The starting design was a nanobody (VHH) of 119 residues, posed against a polymerase nucleotidyl transferase domain-containing protein from Bacteroidales. Both the structures and the effect of every sequence change were computed with a structure prediction model, not measured, so whether any of these designs binds in reality is unknown. Residues are numbered sequentially along each chain, not by an antibody scheme.

Target sequence: MDIHELARQNQQSAWKVLEDTCIIEAWERIGATVHLVGSLRTGLLAKSRDIDIHIYTDRLDVGESFSVIRELAERLPLQEIQYRNLIHTEEECMEWHALYKDREQNTWKFDMIHIRKGSRYDGVVEKVTAAIAERLTPEIRKTILQIKFDVPDGVTIPGIEIYHAVFTGGVRTYKELEEWRKTNQLADSLGWLP

Starting design: EVQLLESGGGLVQPGGSLRLSCAASGRVSRIYFMAWFRQAPGKERELVSEIMPFGVKMYADSVKGRFTISRDNSKNTLYLQMNSLKPEDTAVYYCNASVFDEDDGNDYWGQGTLVTVSS

In silico complex, binder last:
């Protein structure tokens, strides 16, 4: 099967999962602004089952954030939830990582980052996401999807590092990515803009 | 099942403009991706432009800056505004929609509309 067909099927499944779970609506009910970010937003989701959303409120209230997660946990088959409190760091956020089992028994990871409006990183990932989307062509998208497909099982390479290698380094294959990574380290993925 | 009907093709001089339309009917609530492809005689079908959820748009290098894709969800209609047309834009243009909840036949295609750019 063509890797573009496989990626398209996975992207469609991700959209259906996001729609069926109503996770965005759950956050919006507390008055949050919610943005889909990352590979699903740009059409660069290949074989992974990751959905990345950023949630913005004027204030970060731990109880309010937990109230949304409690609703999700009561309503959805969440197998695992991880919480990281970064409120008193420069990131000014709470990280929620949830493992959701869909009807077909596939496991999806929801990365939900609850961020204070006006904080240092407000809109940073959205800007990177938009810049990537602006530079995509069918050929570059094909290249990125092929590289992601060729990453061996058990190896984790952040999508942003792949995008950096392709747009900045001229990388076009997984083999070239491996060479690029030996001498090029993306120390701060939030600071890179294509 | 989704049915796609293209219109708006024709003969135009170099430098001219055309607007293609693609009306979608049937089970349109699950169309996540819509696109325009084209196929010139003797060549492979190529992606011209795609519109994704949240209105994210992508263009082939050869048309960027000249073509604009848009979608009217209330009318379930996809558009391609083609400006500054060149002879190399001559092709049959196809509408494509990717639909979820069906089997391996998730992609739907229109019959195509001919665009000829000739002096």
């Amino acid at each position: 099967m063509d890797i573009h067909e496989l990626a398209r099927q996975n992207q469609q499944s991700a959209w259906k999962v996001l729609e069926d779970t109503c996770i965005i609506e759950a956050w919006e009910r507390i008055g949050a602004t919610v943005h889909l970010v990352g590979s699903l937003r740009t059409g660069l989701l290949a074989k992974s089952r990751d959905i990345d959303i950023h949630i913005y409120t004027d204030r970060l209230d731990v109880g309010e954030s937990f109230s949304v997660i409690r609703e999700l946990a009561e309503r959805l088959p969440l197998q695992e939830i991880q919480y990281r409190n970064l409120i008193h760091t420069e990131e000014e956020c709470m990280e929620w990582h949830a493992l959701y089992k869909d009807r077909e028994q596939n496991t999806w990871k929801f990365d939900m980052i609850h961020i204070r409006k006006g904080s240092r990183y407000d809109g940073v990932v959205e800007k990177v996401t938009a810049a990537i989307a602006e530079r995509l062509t069918p050929e570059i998208r094909k290249t990125i999807l092929q590289i992601k497909f060729d990453v061996p099982d058990g190896v984790t390479i952040p999508g942003i590092e792949i995008y950096h290698a392709v747009f900045t380094g001229g990388v076009r294959t997984y083999k070239e990515l491996e060479e690029w990574r030996k001498t090029n380290q993306l120390a701060d993925s939030l600071g890179w803009l294509p | 099942e989704v049915q796609l009907l293209e219109s708006g093709g024709g003969l135009v001089q170099p430098g001219g403009s055309l607007r293609l339309s693609c009306a979608a009917s049937g089970r349109v609530s699950r169309i996540y991706f819509m696109a325009w492809f084209r196929q010139a005689p003797g060549k492979e079908r190529e992606l011209v432009s795609e519109i994704m959820p949240f209105g994210v748009k992508m263009y082939a290098d050869s048309v960027k800056g000249r073509f604009t894709i848009s979608r009217d969800n209330s009318k379930n209609t996809l558009y391609l505004q083609m400006n500054s047309l060149k002879p190399e834009d001559t092709a049959v243009y196809y509408c494509n929609a990717s639909v979820f909840d069906e089997d391996d036949g998730n992609d739907y295609w229109g019959q195509g509309t001919l665009v000829t750019v000739s002096s």

In the modelled complex, all three CDR loops of the binder met the target, with some help from the framework. Most of the contact surface lay on a target helix carrying R8, Q11, Q12, W15, K16 and E19. Binder F33 (CDR1) lay against target R8, Q11, Q12 and W15. Beside it, Y32 packed on W15 and hydrogen-bonded to E19, while R30 formed a salt bridge with E19 despite having the like-charged K16 nearby. In CDR2, P53 and F54 covered W15, with F54 also reaching target L36 and R41. E50 formed salt bridges with target R8 and R141, and M58 sat on a second patch made of target L136, T137, P138 and R141. Framework residues L47 and A60 touched P138, and the K64 side chain hydrogen-bonded to the backbone of E134. From CDR3, F100 packed on target Q12 and K16.

### Candidate 1: S98R

This edit replaced a small polar residue in CDR3 with a long, positively charged one. S98 made only light contact with target R8 and Q12. Computed binding went down sharply, and the best design so far was kept. The model no longer placed the binder with confidence, so no new contacts can be described. A likely reason is that the bulk and positive charge of arginine were poorly suited to a tight spot beside target R8.

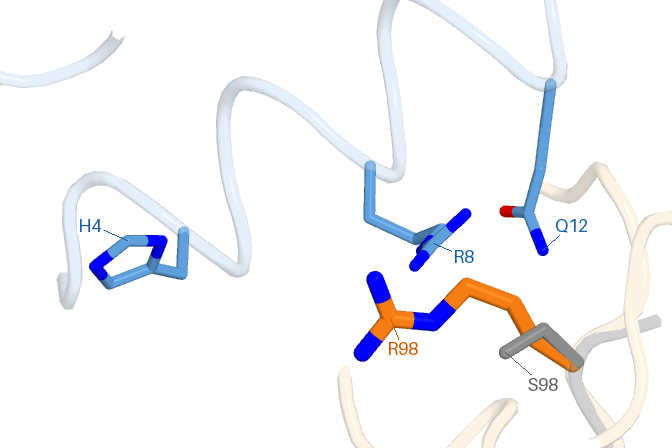
Close-up of S98R laid onto the earlier design's pose, with the old side chain in gray, the new one in orange and target residues H4, R8 and Q12 in blue. In every panel, a dashed line is a polar contact in that particular model; only those that persist from model to model count as bonds in the text.

### Candidate 2: D101N

D101, also in CDR3, had no lasting contact with the target. The edit kept its approximate size but removed its negative charge. The predicted effect was close to nil, and the edit was not carried forward. N101 likewise made no steady contact, which probably explains why the lost charge mattered so little.

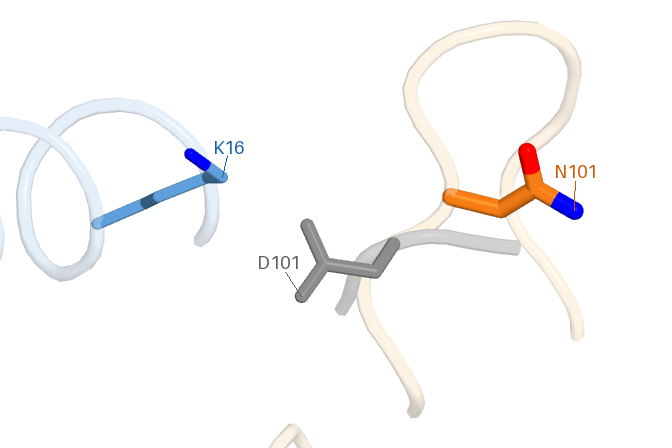
Close-up of D101N, with target residue K16 drawn.

### Candidate 3: P53V

In CDR2, P53 rested against target W15. The edit exchanged its ring for the branched aliphatic side chain of valine. Predicted affinity decreased by a large margin, so P53 stayed in the best design so far. The model gave no trustworthy placement for V53. Valine is also hydrophobic, so greasiness alone was apparently not enough; the rigid ring of proline may be what suited W15.

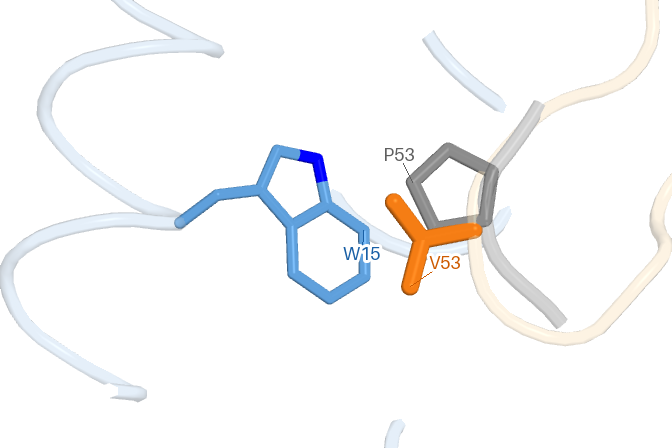
Close-up of P53V, with target residue W15 drawn.

### Candidate 4: Y32W, F33A, V56K and D101F

Two of these edits fell in CDR1, where Y32 packed on target W15 and hydrogen-bonded to E19, and F33 covered R8, Q11, Q12 and W15. In CDR2, V56 lay lightly against target R41 and A133, and D101 in CDR3 touched nothing steadily. The predicted effect of the set was strongly negative, and none of it was kept. With the binding pose lost, the new contacts are unknown. Stripping the aromatic ring from position 33 is a plausible contributor, but the edits came together and cannot be separated here.

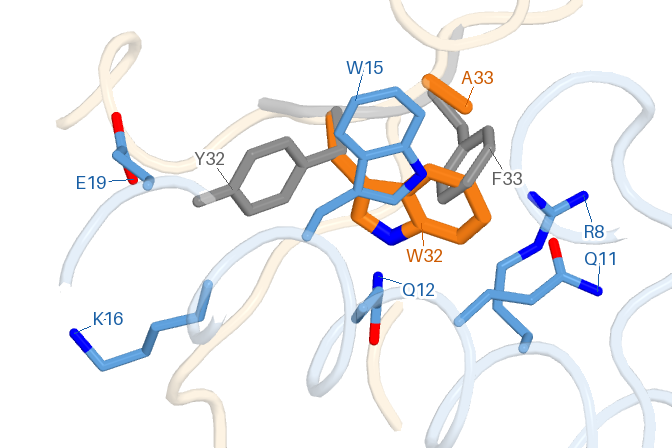
Close-up of Y32W and F33A laid onto the earlier design's pose, with target residues R8, Q11, Q12, W15, K16 and E19 drawn.

### Candidate 5: P53Q, F54Y, Y59R and D104Y

Three of these edits were in CDR2. P53 packed on target W15, F54 on W15, L36 and R41, and Y59 made slight contact with L136, T137 and P138. The fourth replaced D104 in CDR3, which had no steady partner. Computed binding fell heavily, and the best design so far was unchanged. Again the model could not settle on a placement. P53V had already done badly alone, so the loss of proline may have been involved, though the other three edits could share the blame.

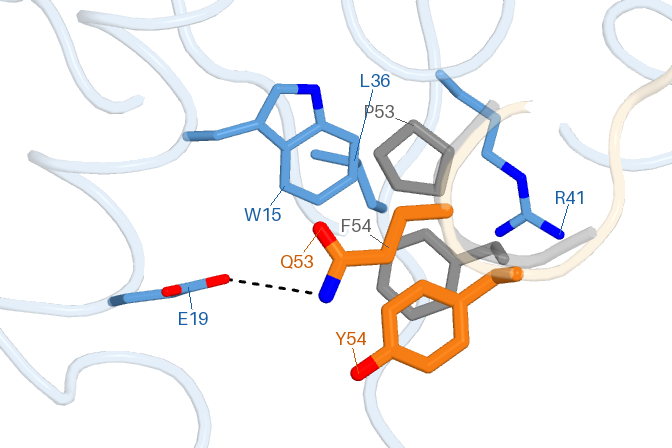
Close-up of P53Q and F54Y, with target residues W15, E19, L36 and R41 drawn.

### Candidate 6: D104K

Here D104 was edited alone, from a negative to a positive side chain. It had no steady contact with the target. Predicted affinity increased clearly, and D104K was carried forward into the best design so far. K104 made no steady contact either, so the contacts do not explain the gain.

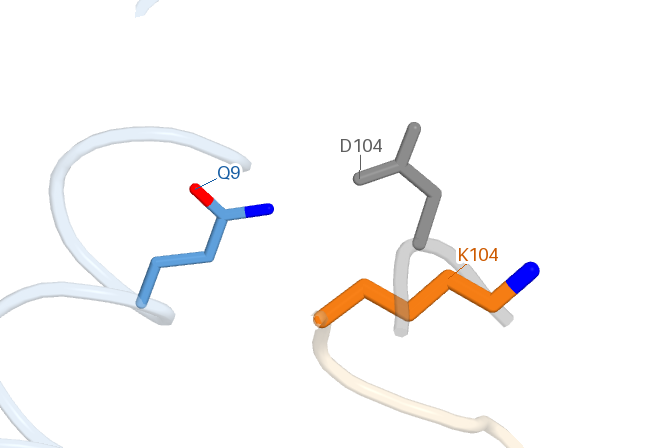
Close-up of D104K, with target residue Q9 drawn.

### Candidate 7: E102N

E102 was another acidic CDR3 residue without a steady target contact, and the edit made it neutral. Computed binding barely moved, and E102 was retained. N102 also stayed clear of the target, although binder F33 now packed on target Q11. As with D101N, removing a charge that had no partner seems to have cost little and gained little.

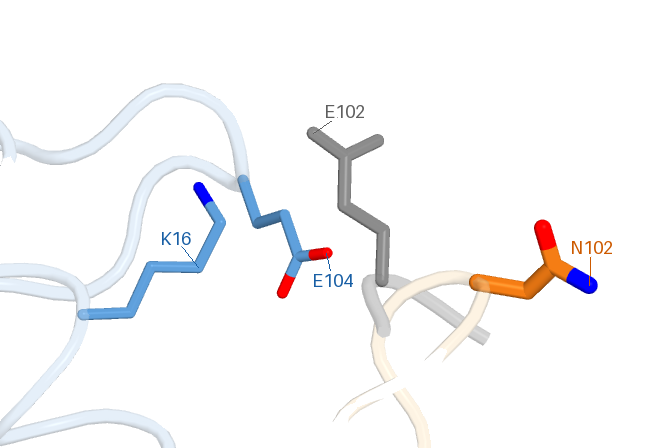
Close-up of E102N, with target residues K16 and E104 drawn.

### Candidate 8: N106L

N106, near the end of CDR3, did not touch the target steadily. The edit made it hydrophobic. The predicted effect was clearly positive, and N106L joined the best design so far. L106 itself gained no steady contact. Elsewhere, binder F100 now packed on target S13, while binder D103 came close to target E104, a pairing of like charges. These small shifts do not account convincingly for the improvement.

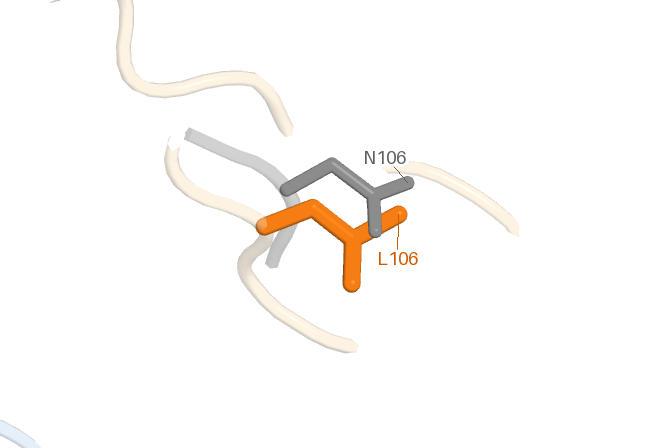
Close-up of N106L, where no target residue is close enough to be drawn.

### Candidate 9: F33A

This edit isolated the change at position 33, cutting the aromatic side chain that packed on target R8, Q11, Q12 and W15 down to a methyl group. Predicted affinity dropped steeply, and F33 was kept. No reliable pose remained from which to read contacts. Alanine was probably too small to fill the space that phenylalanine had occupied on the helix.

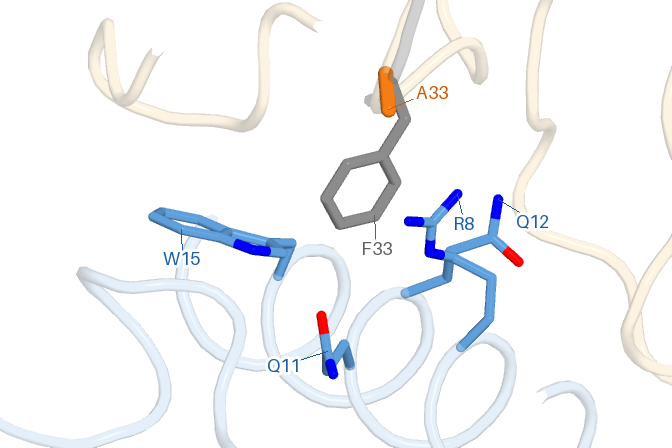
Close-up of F33A laid onto the earlier design's pose, with target residues R8, Q11, Q12 and W15 drawn.

### Candidate 10: F54L, S98G, F100R and D101L

In the best design so far, F54 packed on target W15, L36 and R41. The backbone of S98 hydrogen-bonded to Q12, F100 packed on Q12, S13 and K16, and D101 had no steady contact. Computed binding went up clearly, and all four edits were carried forward.

L54 kept the same partners as F54, G98 lay only lightly against target R8 and Q12, and L101 touched nothing steadily. R100 formed salt bridges with target E19 and D20, and it packed on K16 despite the like charge. Binder Y32 also packed on E19, N96 hydrogen-bonded to R8, and D103 was no longer close to target E104. The new charge pairing at position 100 is an attractive explanation, but the edits were not tested singly.

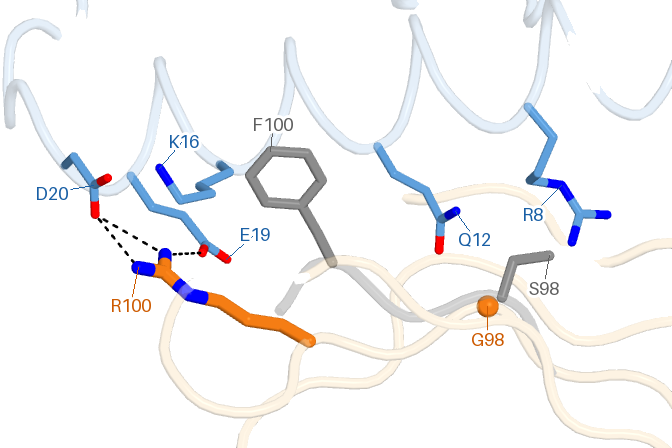
Close-up of S98G and F100R, with the old binder laid onto the new pose and target residues R8, Q12, K16, E19 and D20 drawn.

### Candidate 11: F33A

The same edit was now made in the changed background, where F33 packed on target R8, Q11 and Q12. The predicted effect was again strongly negative, and F33 remained. The pose was lost as before. Whatever the new CDR3 contributed, it apparently could not make up for the missing bulk in CDR1.

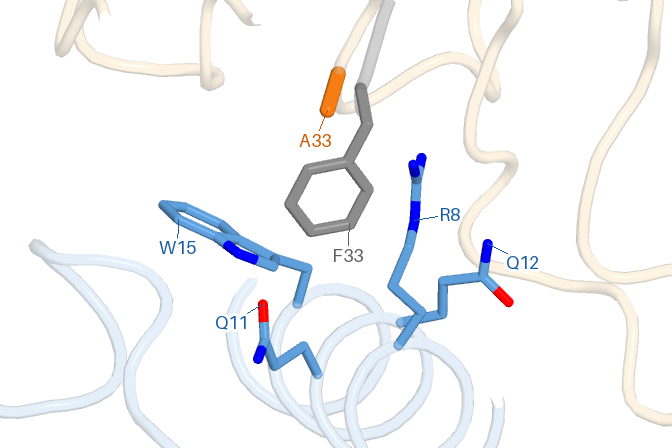
Close-up of F33A in the updated design, with target residues R8, Q11, Q12 and W15 drawn.

### Candidate 12: M58I, R100Y, K104E and G105P

M58 packed on target L136, T137, P138 and R141. R100 made its salt bridges with E19 and D20 and lay along K16, K104 had no steady contact, and G105 just reached Q12. Computed binding was essentially level, and none of the edits was adopted.

I58 held all of M58's contacts. Y100 packed on target S13 and K16 but gave up the salt bridges, E104 of the binder touched nothing steadily, and P105 packed on Q9 and Q12. The framework contact between A60 and P138 disappeared. Gains and losses may have offset one another, but the set does not show which edit did what.

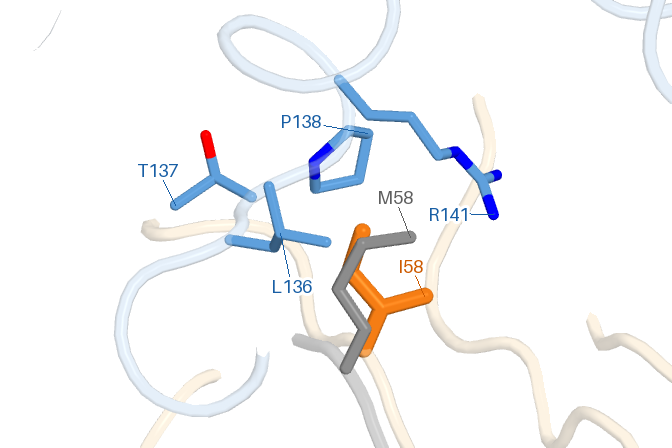
Close-up of M58I, with target residues L136, T137, P138 and R141 drawn.

### Candidate 13: G105L

G105 has no side chain and only grazed target Q12. The edit gave this CDR3 position a sizeable hydrophobic group. Predicted affinity rose clearly, and G105L entered the best design so far. L105 packed on target Q12, S13 and K16. Since this was a single edit, the likely reason is simple: leucine covered helix surface that glycine could not.

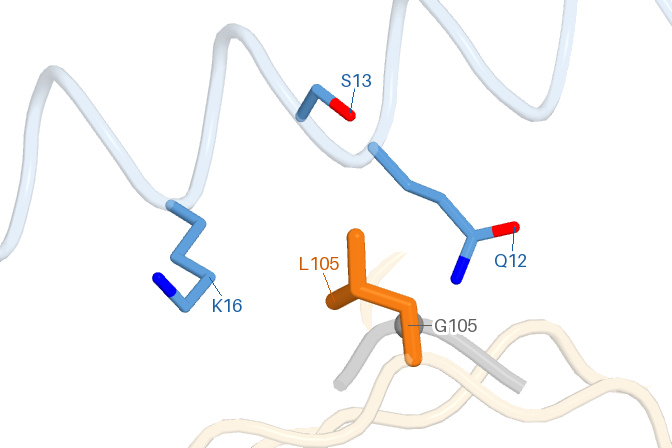
Close-up of G105L, with target residues Q12, S13 and K16 drawn.

### Candidate 14: F33L

F33 now packed on target R8, Q11, Q12 and W15. The edit kept a large hydrophobic side chain but removed its aromaticity. Computed binding held steady, and F33 was retained. L33 packed on R8 and Q12 only. Binder Y32 lost its packing on Q12 and E19 and its hydrogen bond to the backbone of K16, while M52 gained G43, V56 gained R41 and K64 regained the backbone of E134. Leucine seems to keep enough bulk where alanine did not.

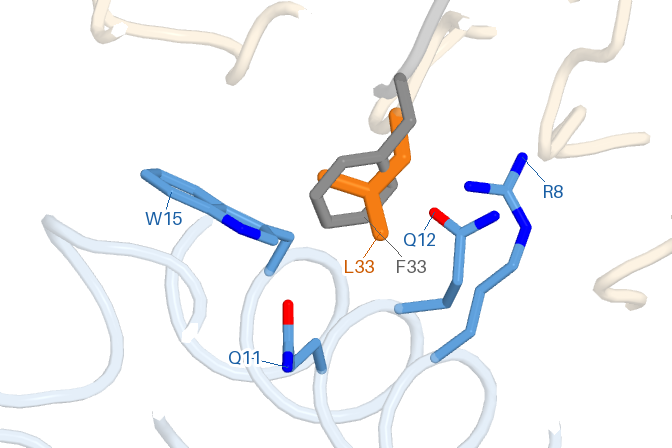
Close-up of F33L, with target residues R8, Q11, Q12 and W15 drawn.

### Candidate 15: M58I

This edit tested position 58 alone, where M58 packed on target L136, T137, P138 and R141. The predicted effect was negligible, and M58 stayed. I58 touched the same residues, which suggests that either hydrophobic side chain can cover this patch.

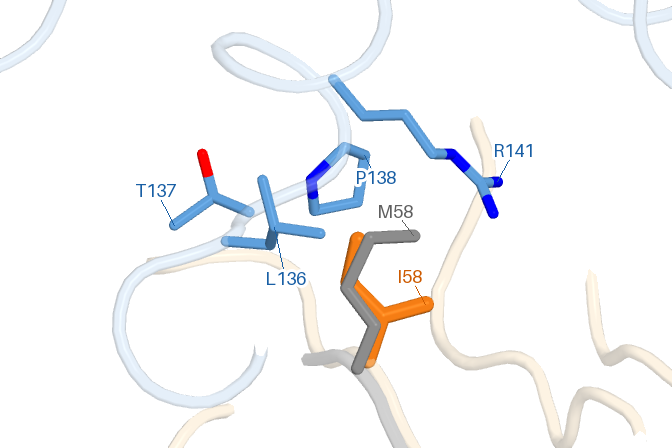
Close-up of M58I in the updated design, with target residues L136, T137, P138 and R141 drawn.

### Candidate 16: Y32V, F33H, N96T and R100M

Y32 packed on target Q12, W15 and E19 and hydrogen-bonded to E19 and to the backbone of K16. F33 covered R8, Q11, Q12 and W15, N96 hydrogen-bonded to R8, and R100 held its salt bridges with E19 and D20 while packing on K16. Predicted affinity collapsed, and the best design so far stood. No confident placement survived. The set removed polar, charged and hydrophobic contacts together, so the damage cannot be assigned to any one edit.

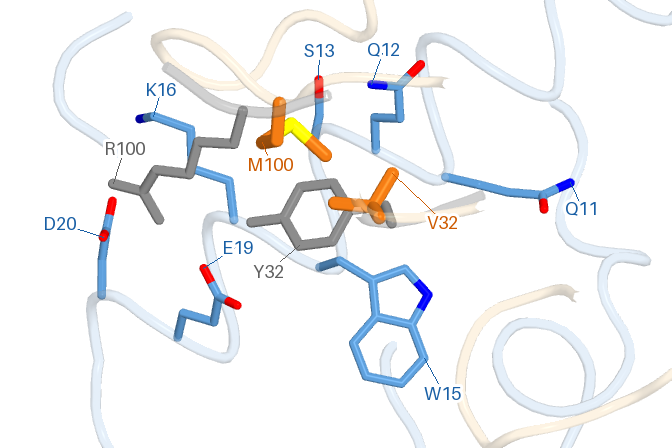
Close-up of Y32V and R100M laid onto the earlier design's pose, with target residues Q11, Q12, S13, W15, K16, E19 and D20 drawn.

### The overall best design

The overall best was the design reached with G105L. It carried F54L, S98G, F100R, D101L, D104K, G105L and N106L, and its computed binding was far above that of the starting design.

Final design: EVQLLESGGGLVQPGGSLRLSCAASGRVSRIYFMAWFRQAPGKERELVSEIMPLGVKMYADSVKGRFTISRDNSKNTLYLQMNSLKPEDTAVYYCNAGVRLEDKLLDYWGQGTLVTVSS

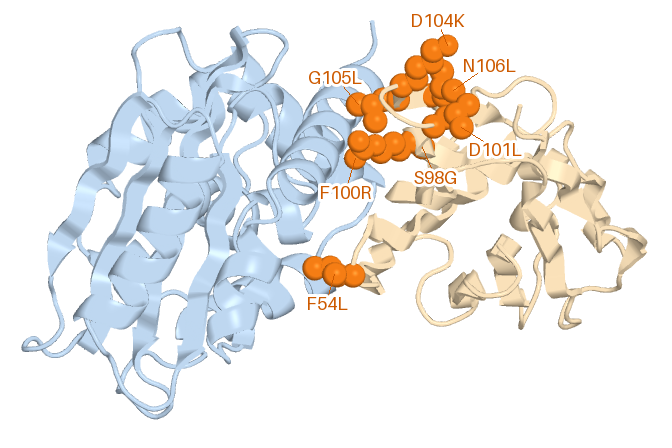
The whole final complex, with the target in pale blue, the binder in pale orange and the side chains that differ from the start as orange spheres.

### What this target wants from a binder

The predictions favor a binder that covers the target helix from R8 to D20 with hydrophobic bulk and places charges to match its own. Position 33 needs a large hydrophobic side chain: phenylalanine and leucine performed alike, whereas alanine did badly in two backgrounds. Proline is favored at position 53, against W15, since valine alone was much worse. Position 54 accepted leucine with the same contacts as phenylalanine, though only as part of a set. At position 58, methionine and isoleucine served equally well on the patch around P138.

In CDR3, position 98 should stay small, as arginine there was strongly unfavorable. Leucine at position 105 is the best-supported contact gain. Arginine at position 100 pairs well with E19 and D20, but its own share of the gain is unproven, and a set containing tyrosine there came out level. K104 and L106 helped without touching the target, so they offer no clear contact rule.

Y32, E50 and N96 make polar or charged contacts worth preserving, although no edit tested them alone. The main things to avoid are a small residue at 33, loss of the proline at 53, and positively charged bulk at 98 beside R8.